# Nanobody mutations at the interface with a putative pterin-4-alpha-carbinolamine dehydratase

The target is a putative bacterial pterin-4-alpha-carbinolamine dehydratase.

Target sequence: MLDELRCEACSAGAIGLTSEEQQQLLSELDGWALIHRDGIAQLEKRYRFKNFKQAWAFSNQIAELAEQEFHHPAILLEWGNVTVTWWSHSIKGLHKNDFICAAKCDALT

Starting nanobody, numbered sequentially along the chain: QVKLQQSGGGLVQPGGSLRLSCAASESSIIILSAGWYRQAPGNQRELVATINRYGRTKYADSVKGRFTISRDNAKNTVYLQMNNLEPGDTAVYYCNLLVVDSRETLPFYWGQGTQVTVSS

All structures are computed, and each mutation's effect is inferred from how a predicted interface scores, not from measurement.

## The CDR3 loop and the CDR1 edge

Round 1 introduces T105R in CDR3, which is expected to enhance affinity. The original threonine only grazes target Lys96, and the arginine makes no persistent contact. New packing appears elsewhere: binder Leu32 meets target Leu2, binder Val100 meets target Leu5, and binder Phe108 meets target Lys96. The benefit may therefore be indirect, through the way the loop sits. T105R enters the baseline.

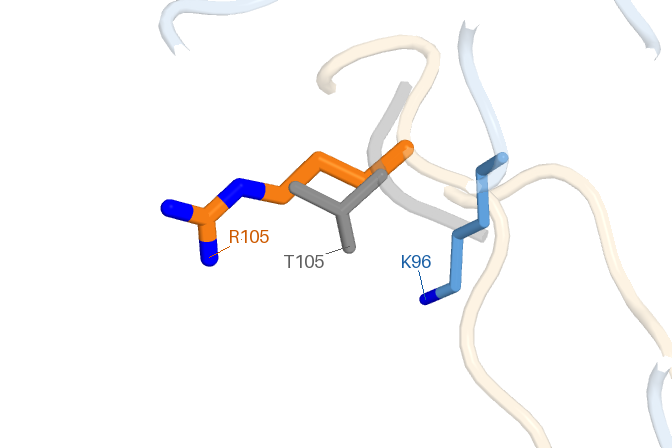
T105R beside target Lys96, with the old side chain in gray, the new one in orange and target residues in blue. The close-ups each come from a single predicted structure, whose polar contacts are dashed; the description keeps to bonds found in a majority of the models.

Round 2 makes L32Y in CDR1, and the modelled interface deteriorates sharply. The leucine packs against target Met1, Leu2 and Glu28, whereas the tyrosine variant cannot be placed reliably on the target. A rigid ring may be too bulky for this site. The baseline keeps leucine.

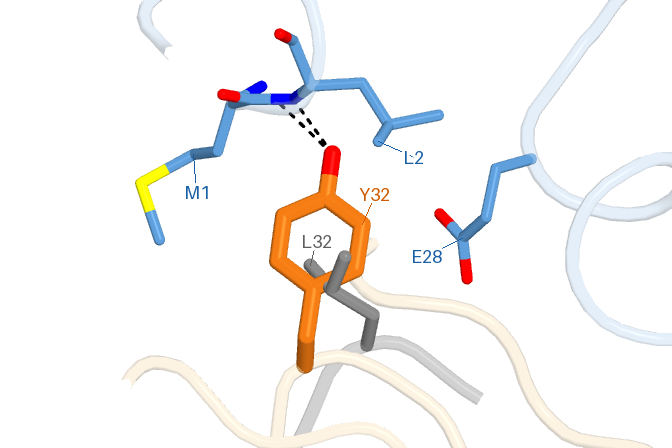
L32Y with target Met1, Leu2 and Glu28.

In round 3, A34M in CDR1 leaves the score essentially level. Methionine, like alanine, only brushes target Gln24. Binder Ser33 picks up contacts with target Glu28 as binder Arg53 loses them, and a new hydrogen bond from binder Tyr37 to the backbone of target Glu20 accompanies the loss of binder Phe108 packing on target Lys96. These exchanges appear to cancel, and the mutation is not kept.

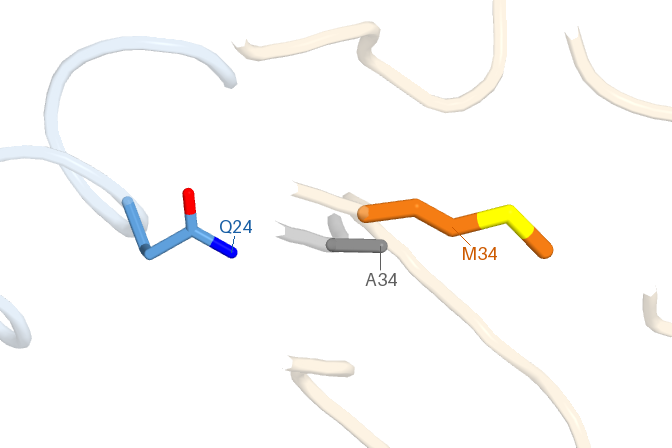
A34M with target Gln24.

Round 4 combines L32F with L106V in CDR3, and the pair is far inferior by the score, with no dependable binding pose. Binder Leu106 normally lies against target Leu2, Leu5, Lys96 and Ile100, and its backbone hydrogen-bonds to that lysine. Valine may be too short to span this patch, while phenylalanine may crowd position 32 as tyrosine seems to. The two effects cannot be separated, and both leucines stay.

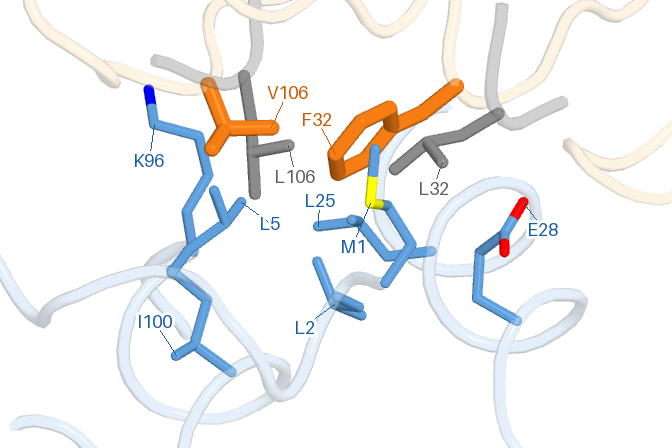
L32F and L106V with target Met1, Leu2, Leu5, Leu25, Glu28, Lys96 and Ile100.

## CDR2 and the surface around target Gln24 and Glu28

Round 5 pairs R53M and R56I in CDR2, with no appreciable change in predicted affinity. Met53 reproduces the arginine's packing against target Met1 and Glu28 and its backbone hydrogen bond to that glutamate, suggesting that a positive charge is unnecessary here. Binder Arg56 lies at the fringe of target Asp30, and isoleucine forms no lasting contact. Neither mutation is adopted.

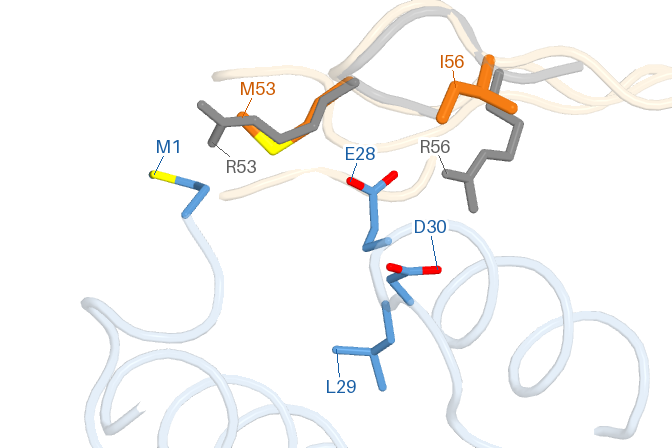
R53M and R56I with target Met1, Glu28, Leu29 and Asp30.

N96D, in CDR3, is tested in round 6 and is expected to reduce affinity. The asparagine hydrogen-bonds to target Gln24, while the aspartate variant has no reliable pose. Aspartate is similar in size but lacks a side-chain donor, and its charge may be poorly accommodated facing a helix that carries target Glu20 and Glu21. Asparagine is retained.

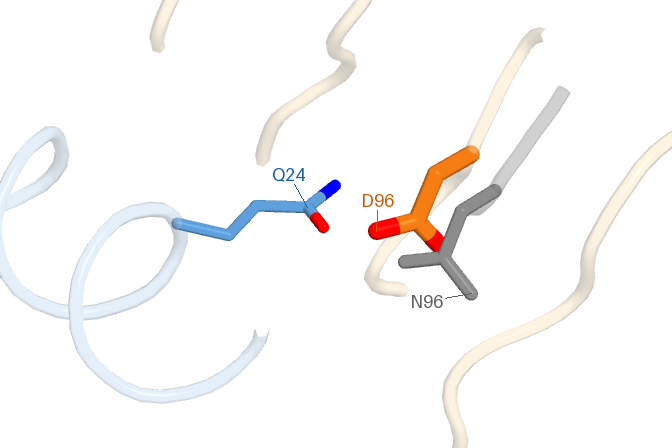
N96D with target Gln24.

Round 7 makes L32I, which is inferior to the baseline by the score. Isoleucine still packs against target Met1 and Glu28 but no longer reaches Leu2. Because the two isomers are similarly hydrophobic, shape is the likely cause: isoleucine branches closer to the backbone. Leucine stays.

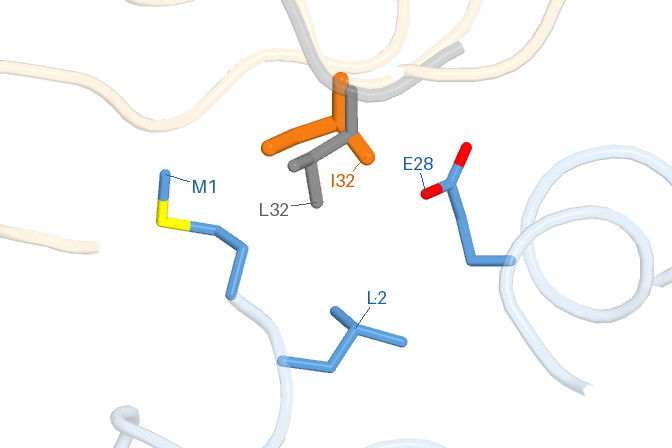
L32I with target Met1, Leu2 and Glu28.

With G35V in CDR1, round 8, the modelled interface improves greatly. Glycine has no side chain and scarcely contacts target Gln24, whereas valine packs against it. The same glutamine gains packing from binder Leu98 and a hydrogen bond with the backbone of binder Ser33, while losing hydrogen bonds to binder Tyr37 and Asn96. Valine probably fills a gap, and the closer fit seems to outweigh the lost polar contacts. G35V joins T105R in the baseline.

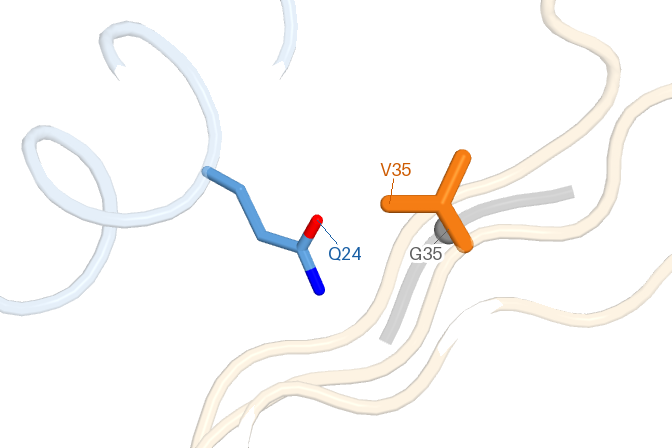
G35V with target Gln24.

## The loops facing the target's N-terminus

Round 9 applies L32Y to the updated baseline, and predicted affinity falls steeply. The leucine's packing against target Met1, Leu2 and Glu28 again gives way to an uncertain pose. Val35 evidently does not compensate for a ring at this position, and the mutation is discarded.

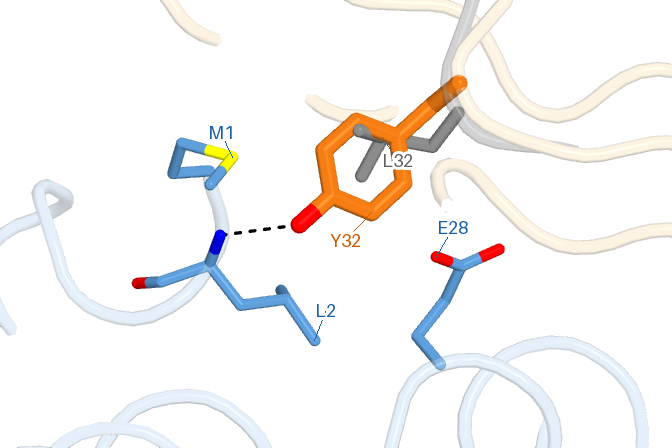
L32Y with target Met1, Leu2 and Glu28.

Round 10 couples L32Y with E104R in CDR3, and the result is far inferior by the score. In the baseline, binder Glu104 rests against target Leu5 and binder Leu32 keeps its three partners, but the double mutant has no trustworthy placement. Since L32Y alone has a comparable effect, little can be learned about the charge reversal. Neither mutation is carried forward.

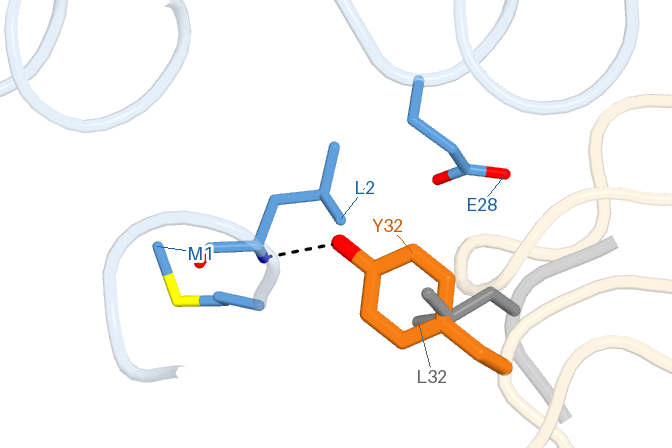
L32Y with target Met1, Leu2 and Glu28.

In round 11, R53S in CDR2 and P107D in CDR3 are together expected to enhance affinity. Ser53 gives up the arginine's packing against target Met1 and Glu28, but keeps the backbone hydrogen bond to that glutamate and adds one from its side chain. A short hydroxyl donor plausibly suits the carboxylate. Asp107, like the proline, only skims target Lys96, so no salt bridge can be claimed.

Binder Leu98, Glu104 and Phe108 also lose packing against target Gln24, Leu5 and Lys96, respectively. The new hydrogen bond may contribute to the net gain, but neither mutation is tested alone. Both enter the baseline.

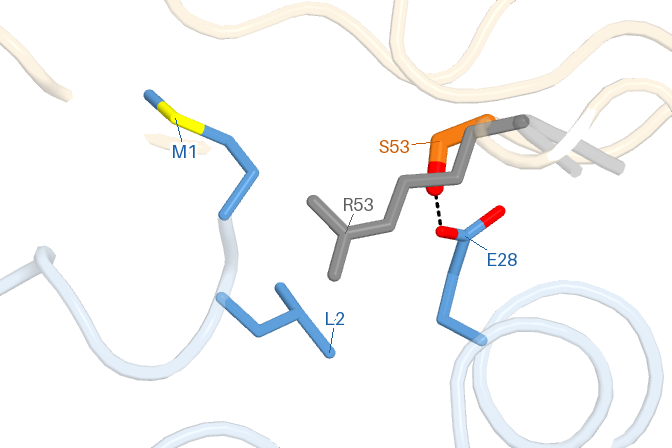
R53S with target Met1, Leu2 and Glu28.

## CDR3 and the target's hydrophobic surface

Round 12 introduces L106D, and the modelled interface deteriorates severely, leaving no credible pose. The leucine covers target Leu2, Leu5 and Ile100 and packs against Lys96. Aspartate is shorter and charged, so it would probably cover this patch poorly and be costly to strip of water, even with a lysine nearby. The baseline is unchanged.

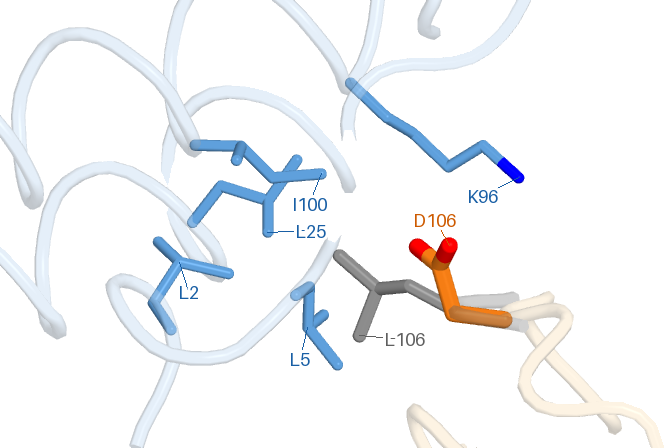
L106D with target Leu2, Leu5, Leu25, Lys96 and Ile100.

F108D, in round 13, is expected to reduce affinity substantially. The phenylalanine ring lies across target Glu21, Gln24 and Leu25. Aspartate forfeits this packing and places a negative charge close to that glutamate, so lost coverage and repulsion probably both contribute. Binder Asn96 and Leu98 regain contacts with target Gln24, but not enough to compensate. Phenylalanine is kept.

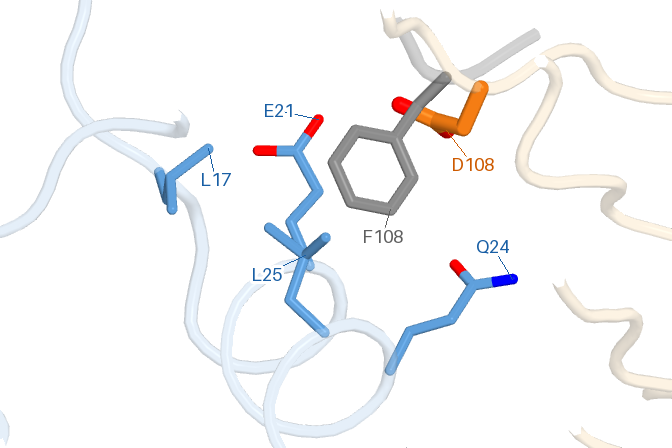
F108D with target Leu17, Glu21, Gln24 and Leu25.

Round 14 makes R103L in CDR3, and the score is practically unchanged. Neither side chain holds a contact with the target, which fits the indifference to exchanging a charge for a hydrophobic group. Arginine remains in the baseline.

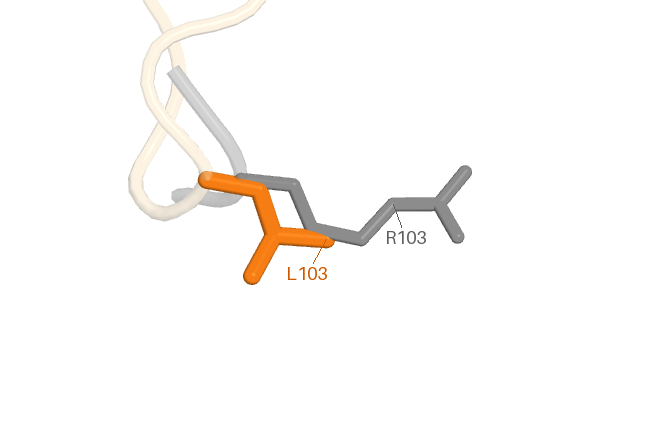
R103L, with no target residue close enough to be drawn.

## CDR1 side chains

In round 15, A34V is neutral for predicted affinity. Valine stays at the margin of target Gln24, as alanine does, and binder Asn96 recovers its hydrogen bond to that residue without evident benefit. Together with A34M, this suggests that extra bulk at position 34 finds little target surface to cover, unlike at neighboring position 35. The mutation is not adopted.

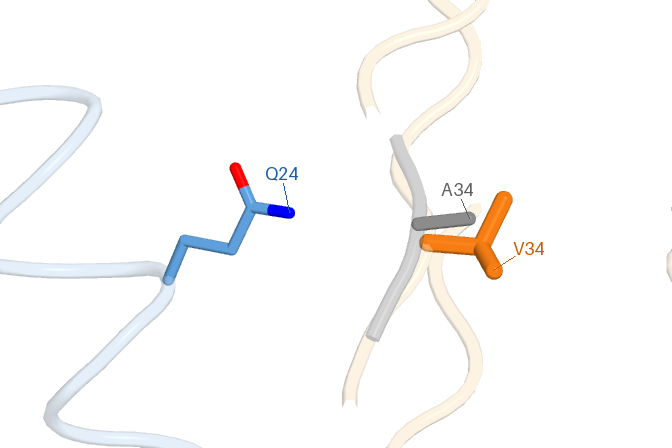
A34V with target Gln24.

Round 16 tests L32M, and the modelled interface holds steady. Methionine packs against target Met1 and Leu2, just as leucine does in this baseline. Its flexible, unbranched chain can presumably follow a contour that isoleucine and tyrosine cannot. Leucine is retained.

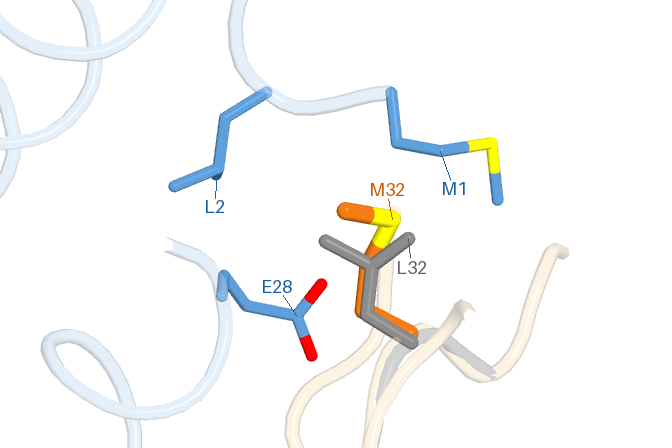
L32M with target Met1, Leu2 and Glu28.

## The resulting complex

The best design is the baseline from round 11, carrying G35V, R53S, T105R and P107D. It is far superior to the starting nanobody by the score, and its interface is predicted with confidence.

Final sequence: QVKLQQSGGGLVQPGGSLRLSCAASESSIIILSAVWYRQAPGNQRELVATINSYGRTKYADSVKGRFTISRDNAKNTVYLQMNNLEPGDTAVYYCNLLVVDSRERLDFYWGQGTQVTVSS

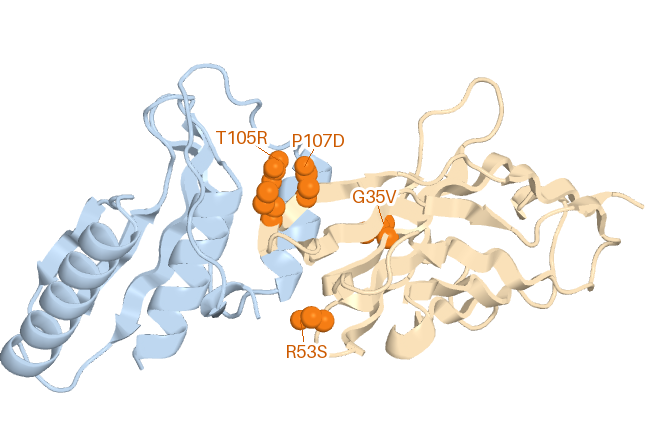
The whole final complex, with the target in pale blue, the binder in pale orange and side chains that differ from the start as orange spheres.

## What the predictions favor

The predictions favor nonpolar side chains of well-matched shape at a few binder positions. Leu106 covers target Leu2, Leu5, Lys96 and Ile100, and Phe108 spans target Glu21, Gln24 and Leu25. Position 32 suits leucine or methionine against target Met1 and Leu2. At position 35, valine in place of glycine packs against target Gln24 and gives the largest predicted gain.

Polar contacts surround this packing. Binder Ser33 hydrogen-bonds to target Gln24, binder Asn52 to the backbone of target Ser27, and binder Ser53 to target Glu28, while framework Arg45 forms a salt bridge with target Glu20. Binder Tyr37, Tyr54, Leu98 and Val100 add packing against target Glu20, Glu28, Leu25 and Leu5, respectively. Of these positions, only 53 is varied, and its serine is favored in combination with Asp107. Arg105 is also favored, although it has no direct partner.

The predictions argue against tyrosine, isoleucine and possibly phenylalanine at binder position 32, and against aspartate at 96, 106 or 108. Added hydrophobic surface at 34 or 103 brings no expected gain, so it is better placed where it can pack directly against the target.